# Designing a minibinder against a PEP-CTERM/exosortase system-associated acyltransferase

This site asks a binder to cover nonpolar helical surface while accommodating the charged side chains and exposed backbone around it. The target is a PEP-CTERM/exosortase system-associated acyltransferase from Betaproteobacteria, and the binder is a 69-residue miniprotein that meets it with two helices and a C-terminal loop.

Target sequence: METTYFRFDEVKEGTPAYERYLAARHEVFCEELHRVDPTGLMASNGQAIETDRYDCHSRHFLATHKETGSVAGFARVILPSEMGLNVTPRYVIDDPLPYPGATADRIGEISRMAIAARYRRRHSDQGKPAHGDPESEMLRKPDGFRRHQPELVLGMYREIYRLCREVGIDYCVAAMDNLFSRTLTSLGFPFVAIGPVNEQVAPPRRVYLISATEMERSLGAREADVLRFMQAWKESGEAT

Starting binder: SLAEKFEEHAEKALQELREKEFPDLVEKAKEKAKEKGIELTQEEAEEIVDKQFENARSAFKDRGEYSAV

Backbone model:
């Protein structure tokens, strides 16, 4: 699907777009954030890539800026499988879960979600022009890229939601910071904590669970325009 | 625009959380440090909590850090 400035595509193994996605994962999680150890693997074009054992049981999304073709963001949804979820060996998860219908076959995991650095707004970098190269010249137009970050984030949420409804995943989990999850809950995304904080990860996080049905109700009550945006694929003749 | 309204609502929500919970979060930071044998000053504990709010604000803007070990 598309927004005004971004195009959102599911990317499949064996395509050039998939290699771009894996290279973007390496850039953000290995090089920028130092959250994932480098794999040493390379794409066909020689770029370093990041992969893990959950990728073969996952669906993957790439956001690109329509005018420039640059990578703007990405996300992964790990589907139910015998491989399990990325959070399970890393976090304590409550039993029972707060919803009777939250069975393992109905739960996906949102992971490897990021916005490319050029599309992120840093409070210290607001309004700074870039210098000297063509890509930096595009960034000298702050309204073109950095203003569109919320559009990019909402577009990513819509792609994940559409996928979950398509494949029959009624719940998602994610490892999240507490203040971030509470802020999203205030905005109509009703994340529920389902485990203690893991102090051994940086930053400290815990697992949250979101129900698609409760999200629809909460957004409908608090952010009806956001719910309409999230469901727009139904009107575009997402004919089945 | 929808995206601008959403960001404004997000900033407002985060500010309201700060106004409501900053003192309690500061005391929790002191308690956590004390469990590890570290005595934080008020200013040190406030700096820790300020960083937590900065991280949450960055998560709205960059979404980069929630899926890695």
């Amino acid at each position: 699907m598309e927004t005004t400035y971004f195009r959102f595509d599911e990317v499949k193994e064996g395509t050039p777009a998939y290699e771009r996605y894996l290279a973007a994962r390496h850039e953000v999680f290995c090089e920028e954030l130092h959250r994932v150890d480098p794999t040493g693997l390379m794409a066909s074009n020689g770029q370093a890539i990041e992969t893990d054992r959950y990728d073969c049981h996952s669906r993957h999304f790439l956001a690109t800026h329509k005018e420039t073709g640059s990578v703007a963001g990405f996300a992964r949804v790990i589907l139910p499988s015998e491989m399990g979820l990325n959070v399970t060996p890393r976090y304590v998860i409550d039993d029972p879960l707060p919803y009777p219908g939250a069975t393992a076959d109905r739960i996906g995991e949102i992971s490897r979600m990021a916005i490319a650095a050029r599309y992120r707004r840093r409070h210290s970098d607001q309004g700074k022009p870039a210098h000297g190269d063509p890509e930096s010249e595009m960034l000298r137009k702050p309204d073109g890229f950095r203003r569109h970050q919320p559009e990019l984030v909402l577009g990513m949420y819509r792609e994940i939601y559409r996928l979950c409804r398509e494949v029959g995943i009624d719940y998602c989990v994610a490892a999240m910071d507490n203040l971030f999850s509470r802020t999203l809950t205030s905005l109509g995304f009703p994340f529920v904590a389902i485990g203690p904080v893991n102090e051994q990860v940086a930053p400290p996080r815990r697992v949250y669970l979101i129900s698609a049905t409760e999200m629809e109700r909460s957004l409908g009550a608090r952010e009806a325009d956001v719910l309409r945006f999230m469901q727009a694929w139904k009107e575009s003749g997402e004919a089945t | 625009s929808l995206a601008e309204k959403f960001e404004e609502h997000a900033e407002k929500a985060l500010q309201e959380l700060r106004e409501k919970e900053f003192p309690d979060l500061v005391e929790k930071a002191k308690e956590k440090a004390k469990e590890k044998g570290i005595e934080l000053t008020q200013e040190e504990a406030e700096e820790i909590v300020d960083k937590q709010f900065e991280n949450a604000r960055s998560a709205f803007k960059d979404r980069g850090e929630y899926s890695a070990v």

Every structure and binding outcome here is a computed prediction, not a measurement. Each variant is made from and compared with the reference, the best design so far, which is initially the starting binder.

## S67Y

Relative to the reference, S67Y leaves the predicted association about the same. In the binder's loop, serine contacts target S111 and hydrogen-bonds to the R112 backbone. Tyrosine instead lies against target I110, M113, A174 and F180, while binder Y66 loses target F180. These changes may cancel, and serine stays.

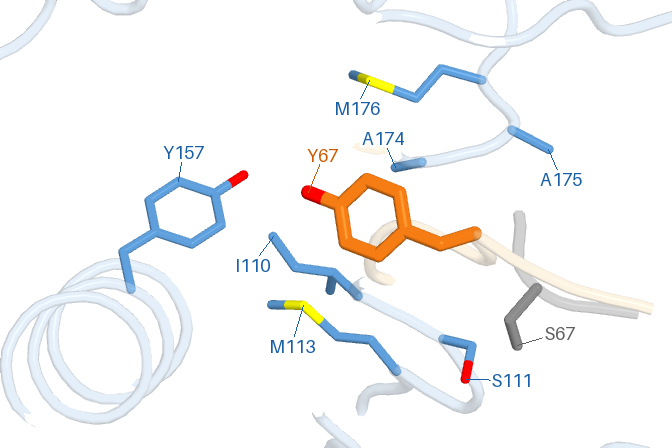
S67Y, with the old side chain gray, the new one orange, and target residues including I110, S111, M113 and A174 blue. These views use one predicted model apiece and draw its polar contacts as dashes; some don't hold up in repeat predictions, and the text doesn't count them.

## E65D

For the E65D variant, predicted affinity stays level. The loop glutamate only grazes target L33, R35 and R205, and the shorter aspartate only grazes target M113, A175, M176 and F180. Binder V69 gains contact with target R35, but neither acid appears to anchor the loop. The reference stands.

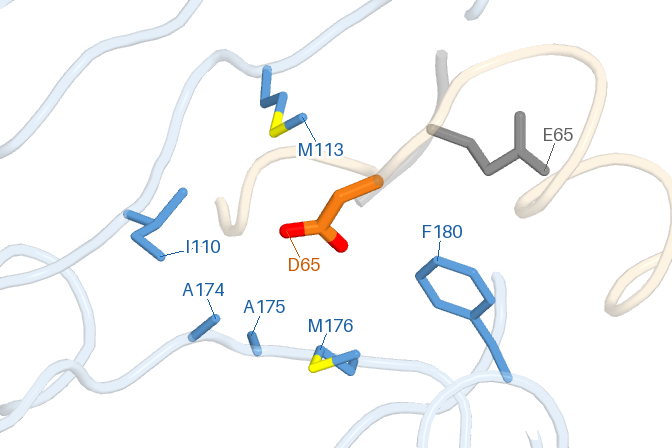
E65D near target M113, A175, M176 and F180, with the old binder laid onto the new pose.

## E7W

Binding after E7W is predicted to be essentially unchanged. Glutamate in helix 1 rests on target P150. Tryptophan keeps that contact, hydrogen-bonds to the proline's backbone and reaches target V153. The added contacts bring no evident benefit, and glutamate remains.

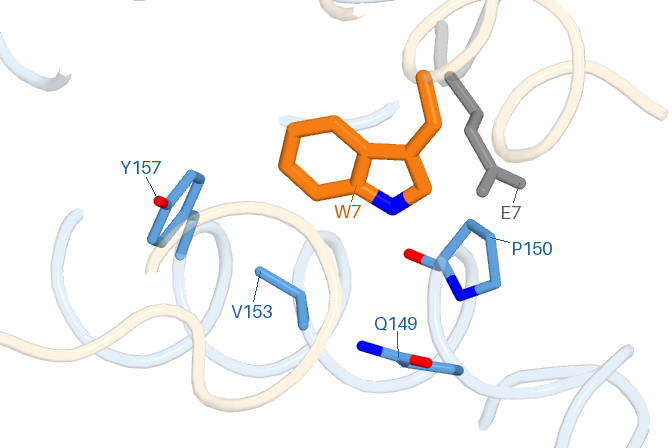
E7W beside target Q149, P150, V153 and Y157.

## K32Y

Relative to the reference, K32Y weakens the modelled association. The helix 1 lysine forms a salt bridge with target E199, whereas tyrosine finds no lasting partner and the binder shifts. Losing the charge pair is the likely cost, and lysine is retained.

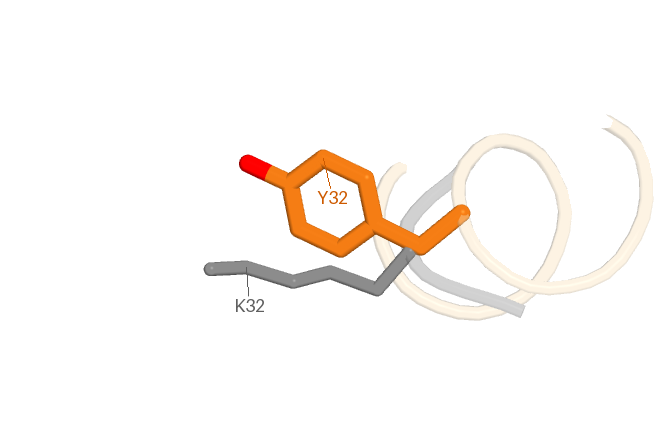
K32Y, with the old binder laid onto the new pose and no target residue near enough to draw.

## A3V

For the A3V variant, predicted affinity falls. Alanine, early in helix 1, fits against target P150 and E151. With valine, the binder cannot be placed reliably, so crowding by the branched side chain is only a possible explanation. Alanine stays.

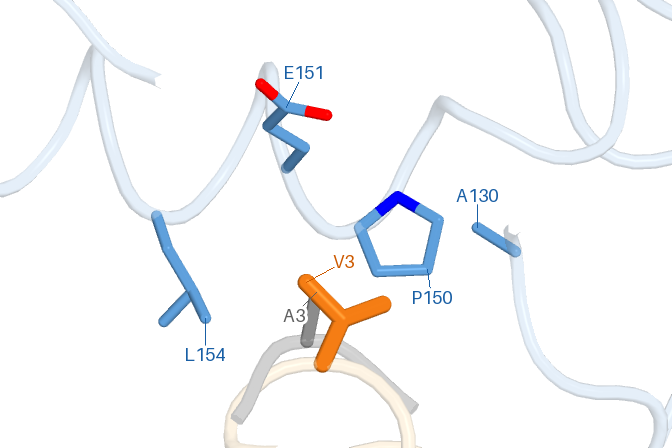
A3V with target A130, P150, E151 and L154.

## A59I

Binding after A59I is predicted to improve. Alanine in helix 2 touches target F180, and the larger isoleucine also reaches target D177. The binder repositions: its L17 meets target L179, its Y66 meets target Y157, and its R63 forms a backbone-to-backbone hydrogen bond with target I115. The gain may come from fuller local packing, the new placement or both. A59I joins the reference.

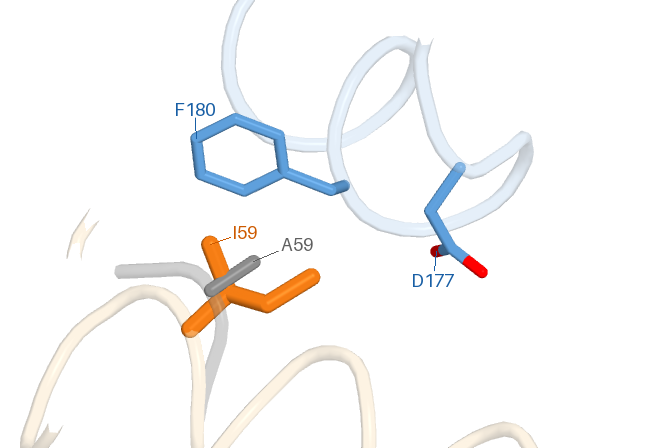
A59I beside target D177 and F180.

## F60H

Compared with the new reference, F60H weakens the predicted association. The helix 2 phenylalanine nestles among target F180, T183, L184 and L187, with a backbone hydrogen bond to target Q149. Histidine lies against target I115 and V153 instead. Despite some new contacts elsewhere, binder I59 loses target D177, and binder R63 loses target I115 and R120. A polar ring probably suits the largely nonpolar patch less well, and phenylalanine stays.

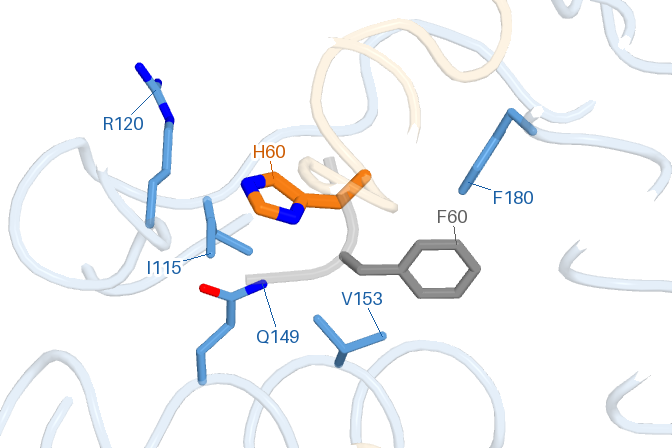
F60H among target I115, R120, Q149, V153 and F180, with the old binder laid onto the new pose.

## L2F

For the L2F variant, computed affinity falls. Leucine at the start of helix 1 contacts target D225, V226 and F229, while phenylalanine contacts target L154 and F229. Farther away, binder R63 loses its backbone bond to target I115. The rigid ring may fit less well than leucine, which is retained.

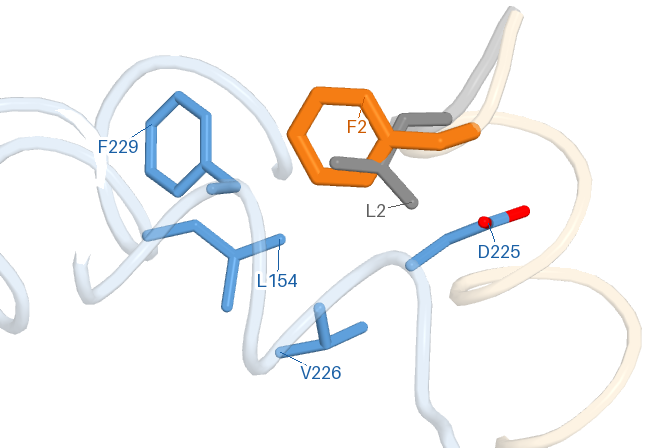
L2F with target L154, D225, V226 and F229.

## Y66V

Predicted binding after Y66V improves. The loop tyrosine touches target M113, Y157, M176 and F180, while valine touches target I110 and M113 and preserves the backbone hydrogen bond to M113. Binder N55 gains a hydrogen bond to target D177, and binder V69 meets target R35. A compact, beta-branched residue may suit this backbone pairing and let its neighbours settle. Y66V is carried forward with A59I.

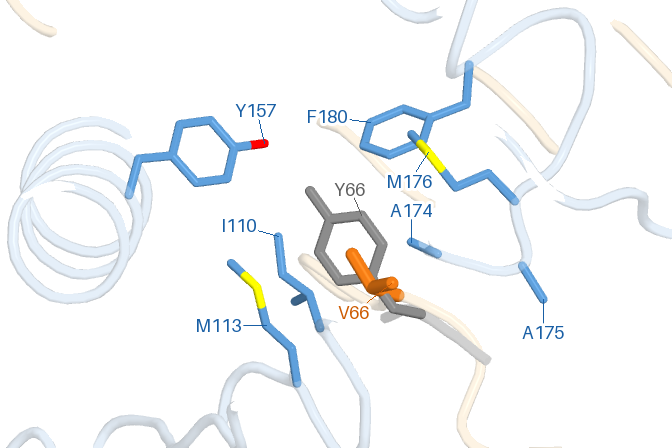
Y66V among target I110, M113, Y157, M176 and F180.

## L25V

Relative to the reference, L25V greatly weakens the modelled association. The helix 1 leucine only brushes target L179, and valine makes no persistent contact. Binder L17 also loses target L179, and binder N55 loses its bond to target D177. So faint a direct contact hardly explains the drop, which suggests that leucine supports the binder's own structure. It stays.

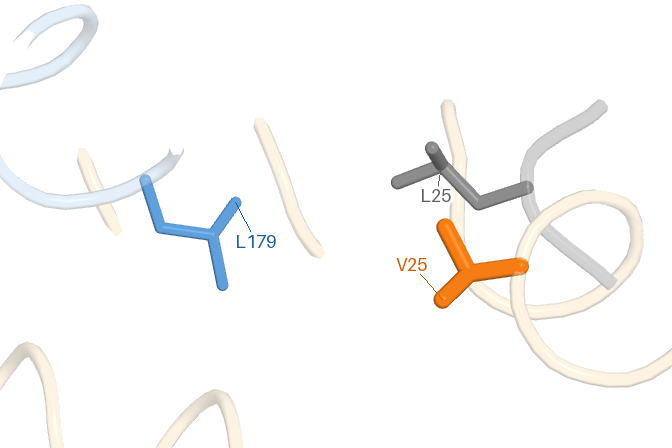
L25V near target L179.

## F6T

For the F6T variant, predicted affinity falls sharply. The helix 1 phenylalanine sits in a hydrophobic cluster of target L154, L187, F189 and V226. Threonine yields no dependable bound arrangement, plausibly because it is too small and polar to fill that space. Phenylalanine remains.

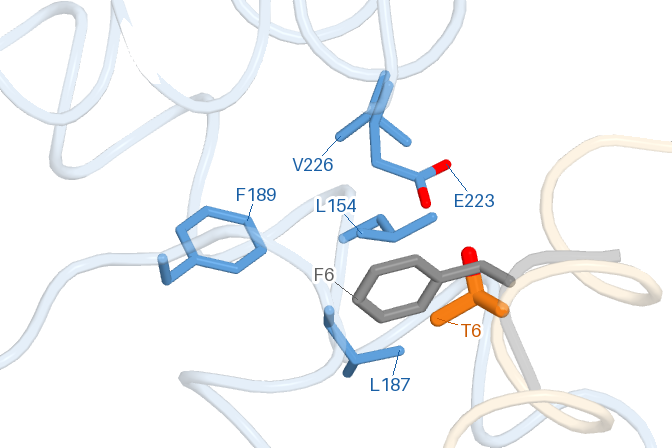
F6T with target L154, L187, F189 and V226.

## A10F

Binding after A10F is predicted to strengthen. Alanine in helix 1 scarcely reaches target T183 and L187, whereas phenylalanine engages both, along with F180 and L184. Binder A13, L14 and A56 also gain contacts, while binder F60 gives up target T183 and L184. The new ring appears to fill underused space on this patch. A10F enters the reference.

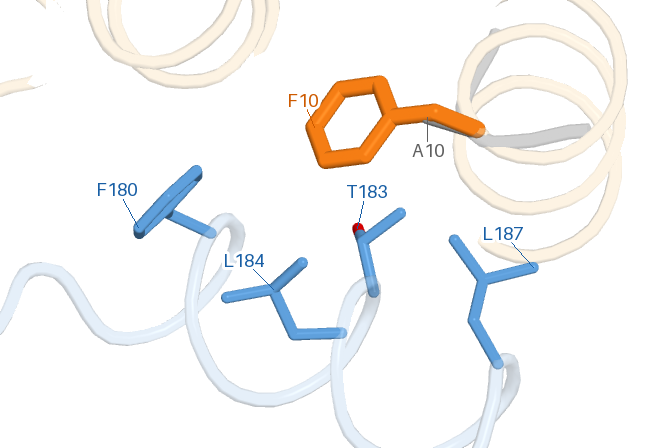
A10F against target F180, T183, L184 and L187.

## F10L

Against this reference, F10L greatly weakens the predicted association. Of the ring's target partners, leucine keeps only L187. The binder shifts, its F6 loses target V226, its A13 loses target L187, and its N55 loses the bond to target D177. Together with the alanine result, this suggests that the ring's size and shape matter beyond simple hydrophobicity. Phenylalanine is kept.

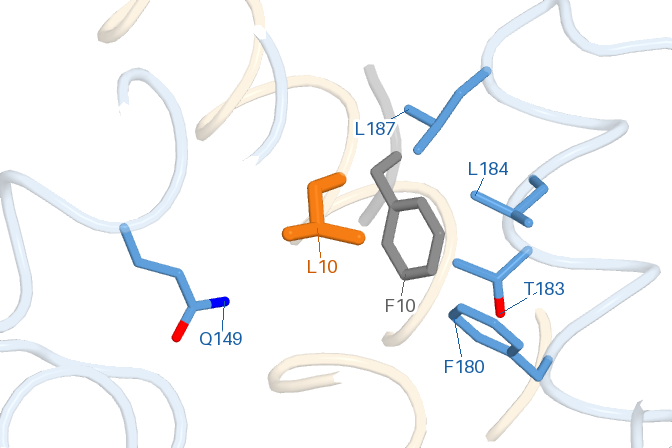
F10L with target Q149, F180, T183, L184 and L187.

## E65Q

For the E65Q variant, computed affinity stays about level. In the current reference, the loop glutamate forms a salt bridge with target R35, while neutral glutamine rests against target A114. As with aspartate earlier, the position seems tolerant, and the bridge may contribute little net benefit. Glutamate stays.

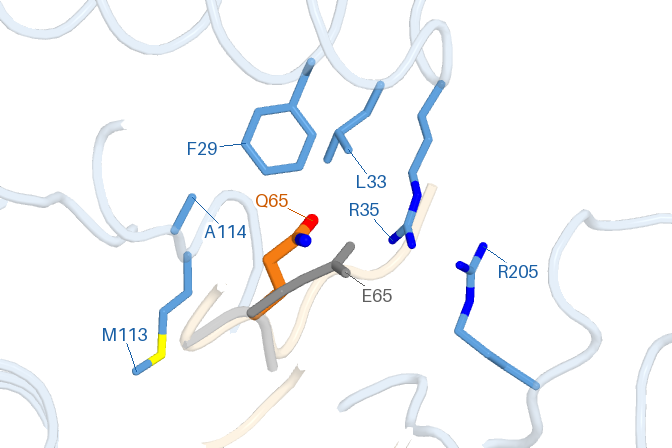
E65Q near target L33, R35, A114 and R205.

## H9N

Modelled binding after H9N is much the same. Both side chains hydrogen-bond from helix 1 to target E223, although asparagine lacks histidine's additional packing there. Binder V69 gains a backbone hydrogen bond to target Y91. The preserved bond to target E223 may explain the tolerance, and the reference keeps histidine.

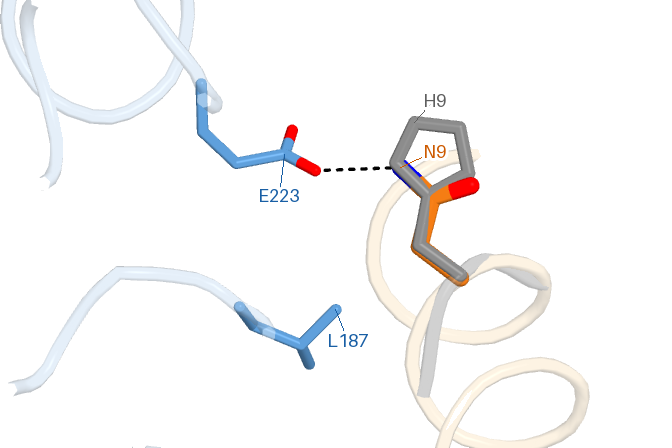
H9N beside target L187 and E223.

## F53W

Relative to the reference, F53W weakens the computed association. Either ring on helix 2 lies against target L179. Binder L14, L17 and V69 gain contacts, but binder F60 loses its backbone bond to target Q149. The bulkier indole may disturb how the helices sit, though the local contacts do not explain the loss. The substitution is dropped.

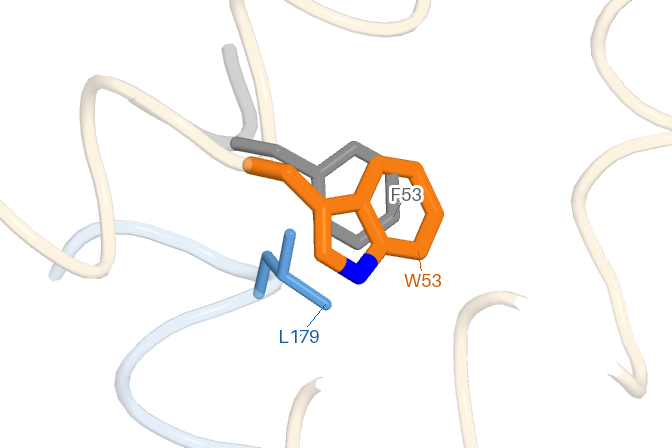
F53W beside target L179.

## L17F

For the L17F variant, predicted affinity falls. Leucine in helix 1 spans target L179 and R182, while phenylalanine keeps R182 and trades L179 for T183. Binder L2 loses target L154, and binder F60 loses its bond to target Q149. The extra bulk may unsettle distant contacts, and leucine remains.

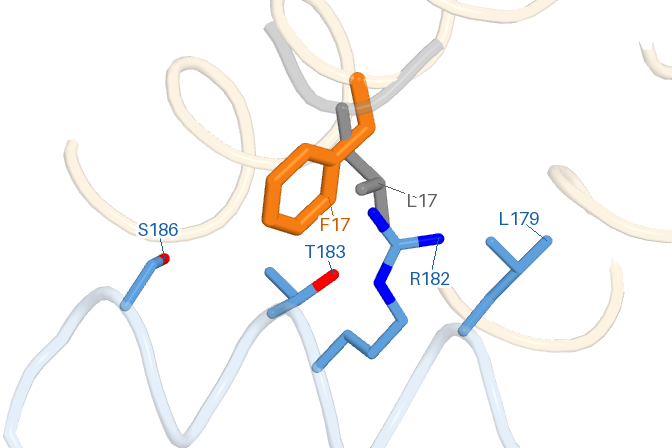
L17F with target L179, R182, T183 and S186.

## A10F/A59I/Y66V

The best design overall carries A10F/A59I/Y66V. It is predicted to bind far better than the starting binder, and its interface is modelled with confidence.

Final binder: SLAEKFEEHFEKALQELREKEFPDLVEKAKEKAKEKGIELTQEEAEEIVDKQFENARSIFKDRGEVSAV

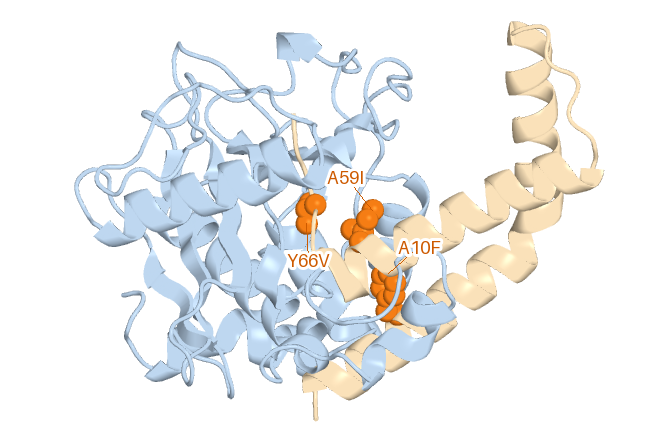
The whole final complex, with the target pale blue, the binder pale orange and the A10F/A59I/Y66V side chains as orange spheres.

## What this target wants from a binder

The predictions favor a closely fitted hydrophobic core. Phenylalanine suits binder position 6, against target L154, L187, F189 and V226, and binder positions 10 and 60, around target F180. Isoleucine at binder position 59 extends the packing to target D177. In the loop, they favor compact valine over tyrosine at binder position 66, where the backbone pairs with target M113.

Among the polar contacts, the predictions favor keeping binder K32 opposite target E199. Binder position 9 accepts histidine or asparagine as a partner for target E223, and binder positions 7, 65 and 67 tolerate the substitutions tried without gaining from them.

Extra bulk helps only in particular places. The predictions favor keeping binder A3 small, leucine over phenylalanine at binder positions 2 and 17, and phenylalanine over tryptophan at 53. They also argue against smaller or more polar replacements for the core rings, and against shortening binder L25, however little of the target it touches.